The target is a YCII-related domain-containing protein from Micrococcales, and the sequence used here may be a single domain of it.

Target sequence: MSDKYLILIIEPTWDPNNVPEGGLEEAGRAHGAFSAAVAAAGAKILGGEALQGPTSAVGIVPATDGKPAVFTNGPLAETTEVVSGYYLIETETLDQAKQLAALCPTSDRLELHPIWDMAGM

The site is a mostly helical surface, rich in alanine and bordered by polar and charged side chains. The binder is a 90-residue minibinder.

Starting design: SKNRKNLSKKEREKLELKEILITAVETILKPVKGMPEETLKKLIKGLEKVSQEEIGISFEELVDEVEENMEGEPEKYREALEKIREVLNQ

Backbone model:
């Protein structure tokens, strides 16, 4: 009996032109360690990706009656936080998912989202 | 680690995995005191298995190495390291 969870990595918006020296190697080690811990606990990482910086994001307001879709580039002026990456994990319990997600690297915080099991359809 | 130039590909991969396992131990030091015992036991036993089977190094040796590398913070993590060793010996 296992369930799936989405981990969102939430960080302050950042300047993509000011990436610290050596930061990518250190981040790789930290995410490798997170992956090892999840596997060691008997859980699974089903997927995960780092997202490009906020200036690459595209905002989309879908079309409605009489209004075409609207596309915008980059962060909204009011937005101080962005999703920088995610993991999809599979664990036996929510409590396990919470404890393992807490080990995920972030410069700010994380969100854990249980995923609907649509198999009953 | 210091003489990487003379290592074979397999030897470099084992060293990289060792560094990852060391980082994993360091990562759990902060939350270990608040972590449920069952979760901590699963983590420690799983890391022990990987260390022995994939690297051929005892997990106690890895924990000792982490402790040595924290010379600037010995008292900060003393209780957390003791807790990990207690679980390891169960």

At the start, binder helix 1 rests T23 and A24 on target A33, and T27 and I28 on target L103. Binder P36, in a loop, and T39, in helix 2, meet target Q99. Further along helix 2, K42 pairs with target E92, while L43 and L47 cover target A37, A40 and A41. All structures and binding outcomes here are computed predictions, not measurements.

## Candidate 1

Problem: Binder I20 grazes target G32, A33 and A36, K42 forms a salt bridge with target E92, and L43 lies against target A37 and A41. Do I20->R, K42->R and L43->N together hurt predicted binding?

Solution: Yes, they hurt it badly, and the binder can no longer be placed reliably. Putting charged or polar groups against small nonpolar residues at positions 20 and 43 is a plausible cause, though no substitution is tested alone. The starting design remains the running best.

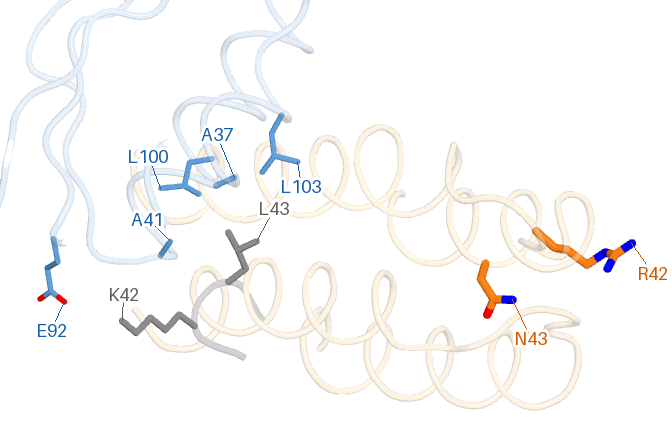
L43->N and K42->R, overlaid on the earlier pose, with old side chains gray, new ones orange, and target A37, A41, E92, L100 and L103 blue. These views use one predicted model apiece and draw its polar contacts as dashes; the text follows the consensus of the predictions, so the two can differ.

## Candidate 2

Problem: Binder T39, in helix 2, touches target Q99. True or false: T39->I would cost the binder some of its predicted binding.

Solution: False; predicted binding gains a great deal. I39 reaches target D95 and Q96 as well as Q99, and binder I20 settles onto target A33. The larger, nonpolar isoleucine probably covers the carbon portions of those polar target side chains better than threonine does. T39->I is carried forward.

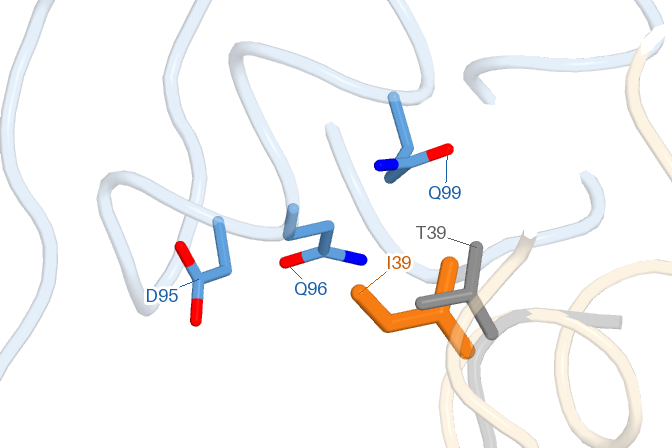
T39->I beside target D95, Q96 and Q99.

## Candidate 3

Problem: Binder V50, in helix 2, has no consistent contact with the target. Would V50->K strengthen the binder's modelled grip?

Solution: No, the modelled grip weakens sharply, and no dependable bound structure emerges. The contacts do not explain this, though in this particular sequence a long, charged side chain may sit poorly among its binder neighbours. The running best is unchanged.

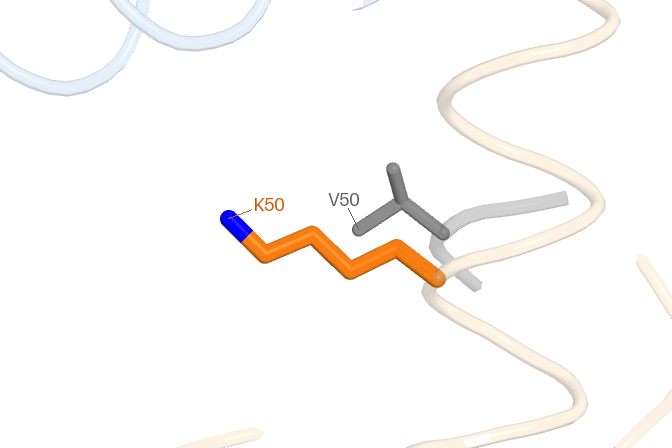
V50->K, overlaid on the earlier pose, with no target residue close enough to draw.

## Candidate 4

Problem: Binder L47, in helix 2, rests on target A40. Is predicted binding preserved in the L47->A variant?

Solution: No, it is greatly reduced, and the binder's placement becomes uncertain. Target A40 offers only a methyl group, so the binder probably has to supply the bulk that closes the gap, which another alanine cannot do. The running best keeps L47.

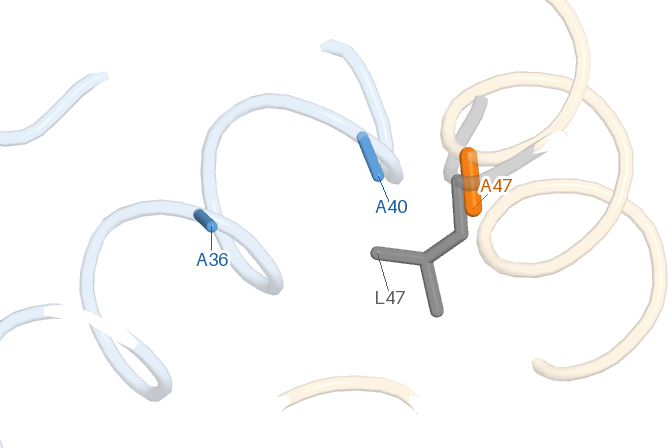
L47->A beside target A36 and A40.

## Candidate 5

Problem: In binder helix 1, T23 touches target A33, T27 touches target L103, and G34 has no lasting target contact. Do T23->I, T27->N and G34->S make this a better binder?

Solution: Yes, they are predicted to. I23 spans target R29 and A33, while N27 only brushes A33 and L103. S34 stays clear of the target, and binder I28 loses its contact with target L103. Broader nonpolar packing at position 23 may outweigh those losses, but the credit cannot be assigned to one substitution. All three join the running best.

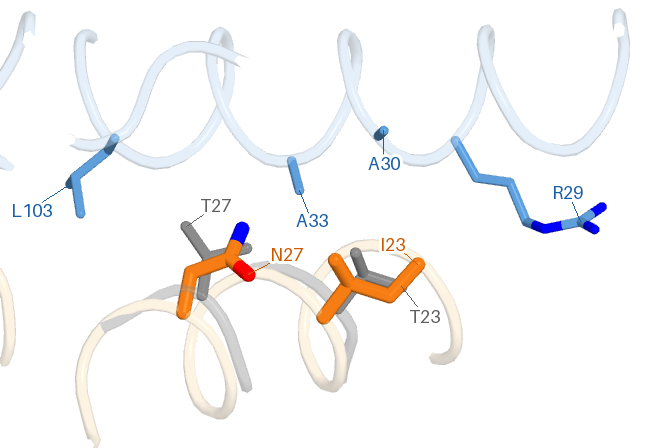
T23->I and T27->N beside target R29, A30, A33 and L103.

## Candidate 6

Problem: Binder E19, in helix 1, makes only glancing contact with target R29. Does E19->M hurt predicted binding?

Solution: No, predicted binding is essentially unchanged. M19 lies against target R29, and binder E16 gains both packing and a salt bridge with that arginine. These contacts may merely offset the removal of a negative charge near R29. The substitution is not kept.

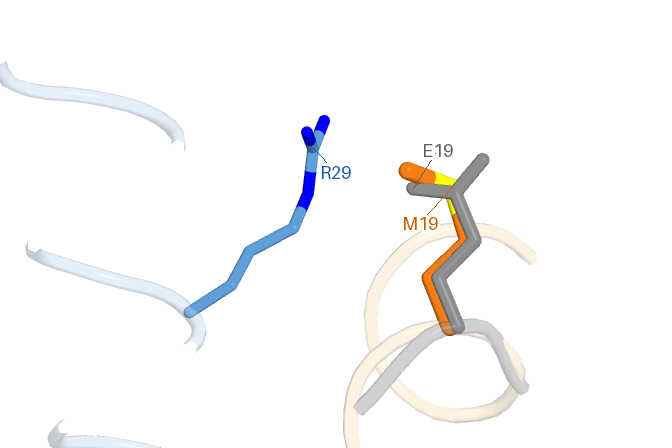
E19->M beside target R29.

## Candidate 7

Problem: Binder M35, in the loop between helices 1 and 2, leans on target Q99. True or false: M35->K would cost the binder some of its predicted binding.

Solution: True, much of it is lost, and no trustworthy bound arrangement remains. Lysine is similar in length to methionine but ends in a charge, so this position may depend on an uncharged side chain that packs against the target and supports the loop. M35 stays.

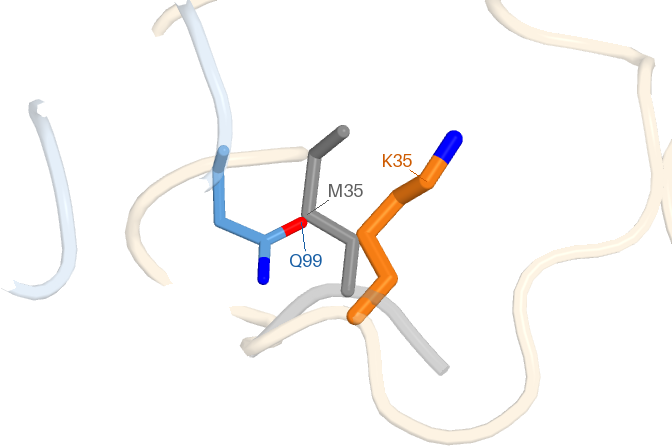
M35->K beside target Q99.

## Candidate 8

Problem: Binder I39, in helix 2, contacts target D95, Q96 and Q99. Would I39->T strengthen the binder's modelled grip?

Solution: No, it weakens the modelled grip. T39 retains only a faint contact with target Q99. This reversal agrees with candidate 2 and suggests that isoleucine's extra nonpolar reach still matters after the changes to helix 1. I39 stays.

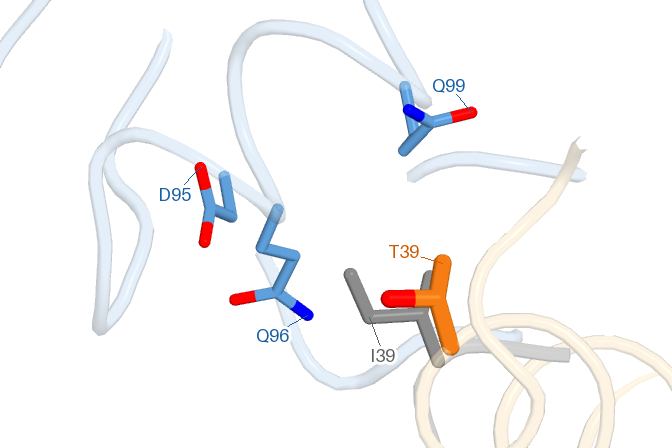
I39->T beside target D95, Q96 and Q99.

## Candidate 9

Problem: In binder helix 1, L21 skims target A36, and I23 rests on target R29 and A33. In helix 2, G46 just reaches target A40. Is predicted binding preserved with L21->F, I23->M and G46->N?

Solution: No, it falls steeply, leaving no reliable contacts to inspect. Larger side chains at 21 and 46 may crowd the target helix, and flexible methionine may fit less snugly than branched isoleucine. These effects cannot be separated, and none of the substitutions is kept.

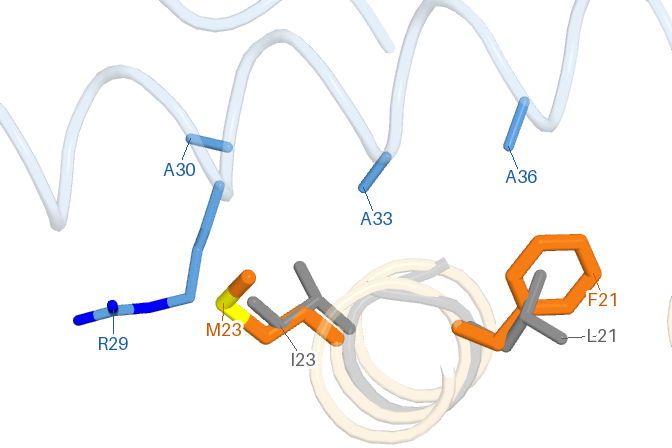
I23->M and L21->F, overlaid on the earlier pose, beside target R29, A30, A33 and A36.

## Candidate 10

Problem: Binder I23 contacts target R29 and A33, loop residue P36 meets target Q99, and I39 covers target D95, Q96 and Q99. Do I23->V, P36->I and I39->A make this a better binder?

Solution: No, the prediction is a far worse one, with no settled position on the target. Two packing side chains shrink, and the loop loses its rigid proline. Candidates 2 and 8 make I39->A a likely contributor, although its share is unknown. The running best stands.

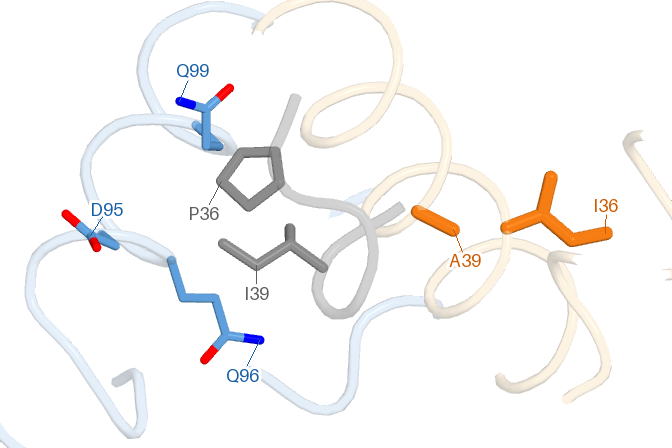
I39->A and P36->I, overlaid on the earlier pose, beside target D95, Q96 and Q99.

## Candidate 11

Problem: Binder L21 and G46 lightly touch target A36 and A40, respectively, and loop residue M35 sits against target Q99. Do L21->Y, M35->V and G46->S hurt predicted binding?

Solution: Yes, severely, and the complex cannot be modelled with confidence. As in candidate 9, an aromatic ring at 21 accompanies a new side chain at 46, so crowding is possible. Valine may also be too short to replace M35. None is carried forward.

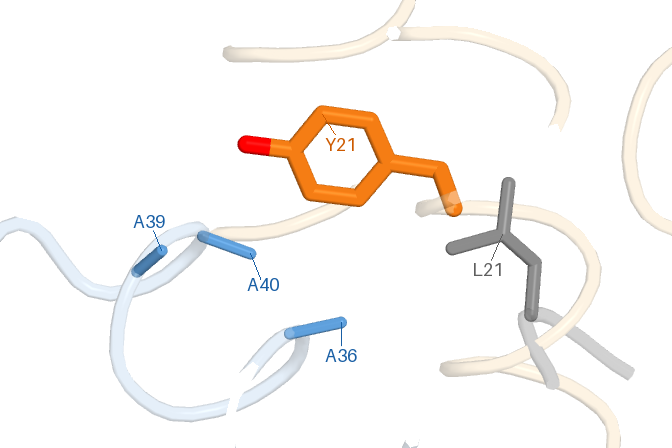
L21->Y beside target A36, A39 and A40.

## Candidate 12

Problem: Binder N6, in a loop near the start of the chain, has no regular target contact. True or false: N6->G would cost the binder some of its predicted binding.

Solution: False; predicted binding is retained at about the same level. G6 also stays off the target, which probably explains why the change matters so little. The running best keeps N6.

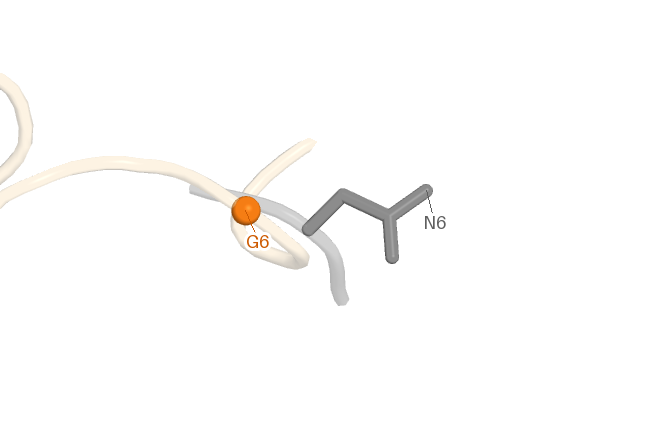
N6->G, with no target residue near enough to show.

## Candidate 13

Problem: In binder helix 1, I20 now lies across target R29, G32 and A33, and A24 meets target A33. In helix 2, L43 covers target A37. Would I20->L, A24->S and L43->V strengthen the modelled grip?

Solution: No, the modelled grip is much weaker, and the bound position is unclear. Each substitution looks mild, but together they alter branching, bring a hydroxyl to a nonpolar contact and shorten a side chain. A surface of small residues may have little freedom to adapt. All three are dropped.

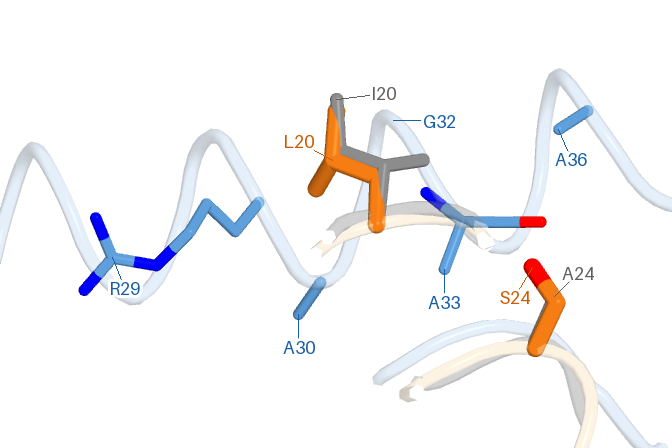
I20->L and A24->S, overlaid on the earlier pose, beside target R29, G32, A33 and A36.

## Candidate 14

Problem: Binder I23 rests on target R29 and A33, K42 forms a salt bridge with target E92, and G46 grazes target A40. Is predicted binding preserved with I23->W, K42->I and G46->F?

Solution: No, it is heavily reduced, with no convincing placement of the binder. Isoleucine cannot form the salt bridge, and two large rings may hold the binder away from the target helix. Either or both could be responsible. The running best is unchanged.

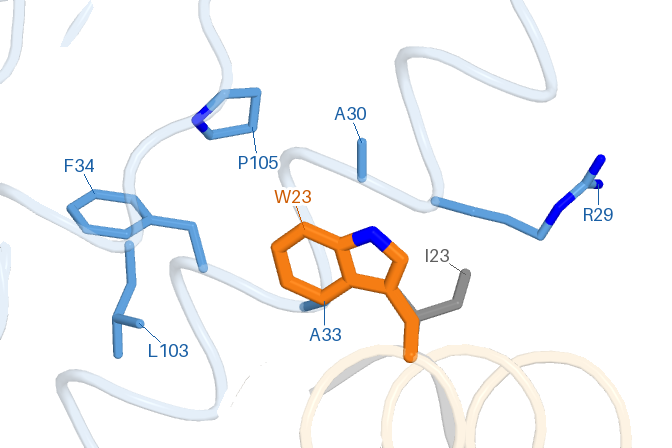
I23->W, overlaid on the earlier pose, beside target R29, A30, A33, F34, L103 and P105.

## Candidate 15

Problem: Binder N27, in helix 1, brushes target A33 and L103. Does N27->V make this a better binder?

Solution: No, it is predicted to be a worse one, even though V27 packs against target L103. The contacts do not account for the decline. Asparagine's polarity or shape may suit this spot better than valine, which branches next to the backbone. N27 stays.

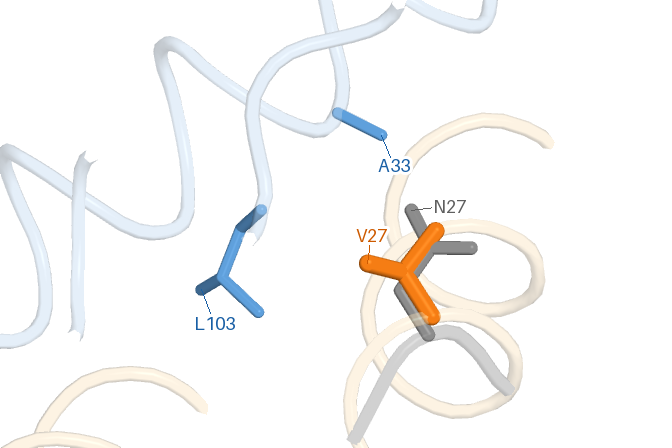
N27->V beside target A33 and L103.

## Candidate 16

Problem: Binder L17, V50 and F59, in helices 1, 2 and 3 respectively, make no persistent target contacts. Do L17->K, V50->K and F59->L hurt predicted binding?

Solution: No, they are predicted to help. K50 lies against target A36, probably through its carbon chain, while K17 and L59 remain off the target. V50->K alone fares far worse in candidate 3, so its effect appears to depend on context. The substitutions at 17 and 59 may accommodate it, but those kept from candidate 5 could also matter. All three enter the running best.

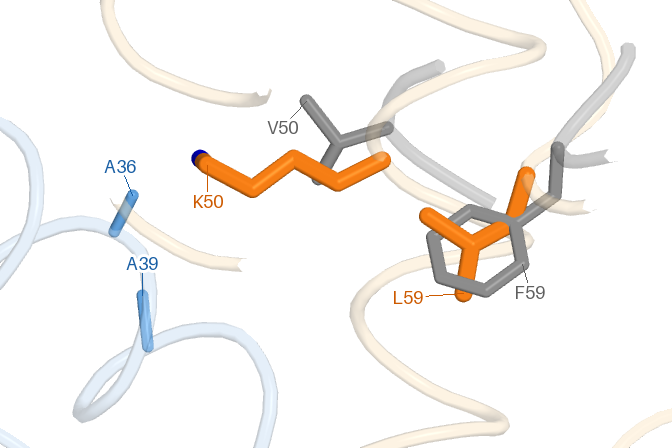
V50->K and F59->L, with target A36 and A39.

## What this target wants from a binder

Candidate 16 is the overall best, with a confidently modelled interface and far better predicted binding than the start. It carries L17->K, T23->I, T27->N, G34->S, T39->I, V50->K and F59->L.

Final design: SKNRKNLSKKEREKLEKKEILIIAVENILKPVKSMPEEILKKLIKGLEKKSQEEIGISLEELVDEVEENMEGEPEKYREALEKIREVLNQ

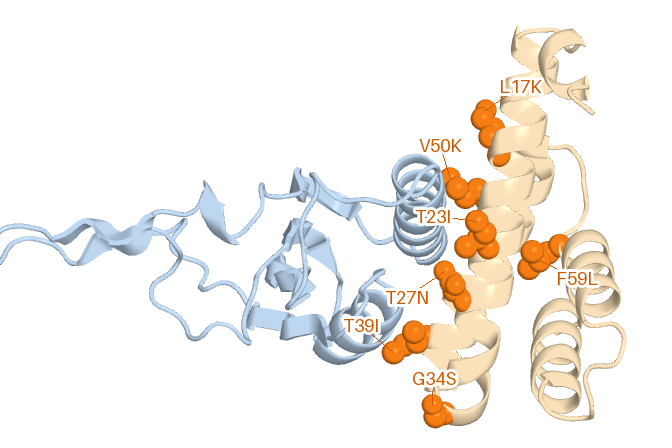
The whole final complex, with the target pale blue, the binder pale orange, and side chains that differ from the start as orange spheres.

The predictions favor aliphatic side chains fitted closely to the target's alanine-rich helix. Binder I20, I23 and the small A24 gather around target A33, while binder L43 and L47 cover target A37 and A40. Of these, only L47 is tested alone, and alanine cannot replace it.

Around target D95, Q96 and Q99, the predictions favor isoleucine over threonine at binder position 39, the best-supported gain, with M35 and P36 alongside. The final design also has binder I28 against target L103 and the positive K42 paired with target E92, though neither is tested separately. Asparagine is preferred to valine at binder position 27, and lysine at 50 is favored only in combination with other substitutions.

The predictions argue against shrinking binder position 39 or 47, or putting lysine at 35. Less certainly, because the substitutions come in groups, they disfavor polar groups at 20, 24 and 43, aromatic rings at 21 and 23, and anything larger than glycine at 46. Added contacts alone, as at binder positions 19 and 27, do not guarantee better predicted binding.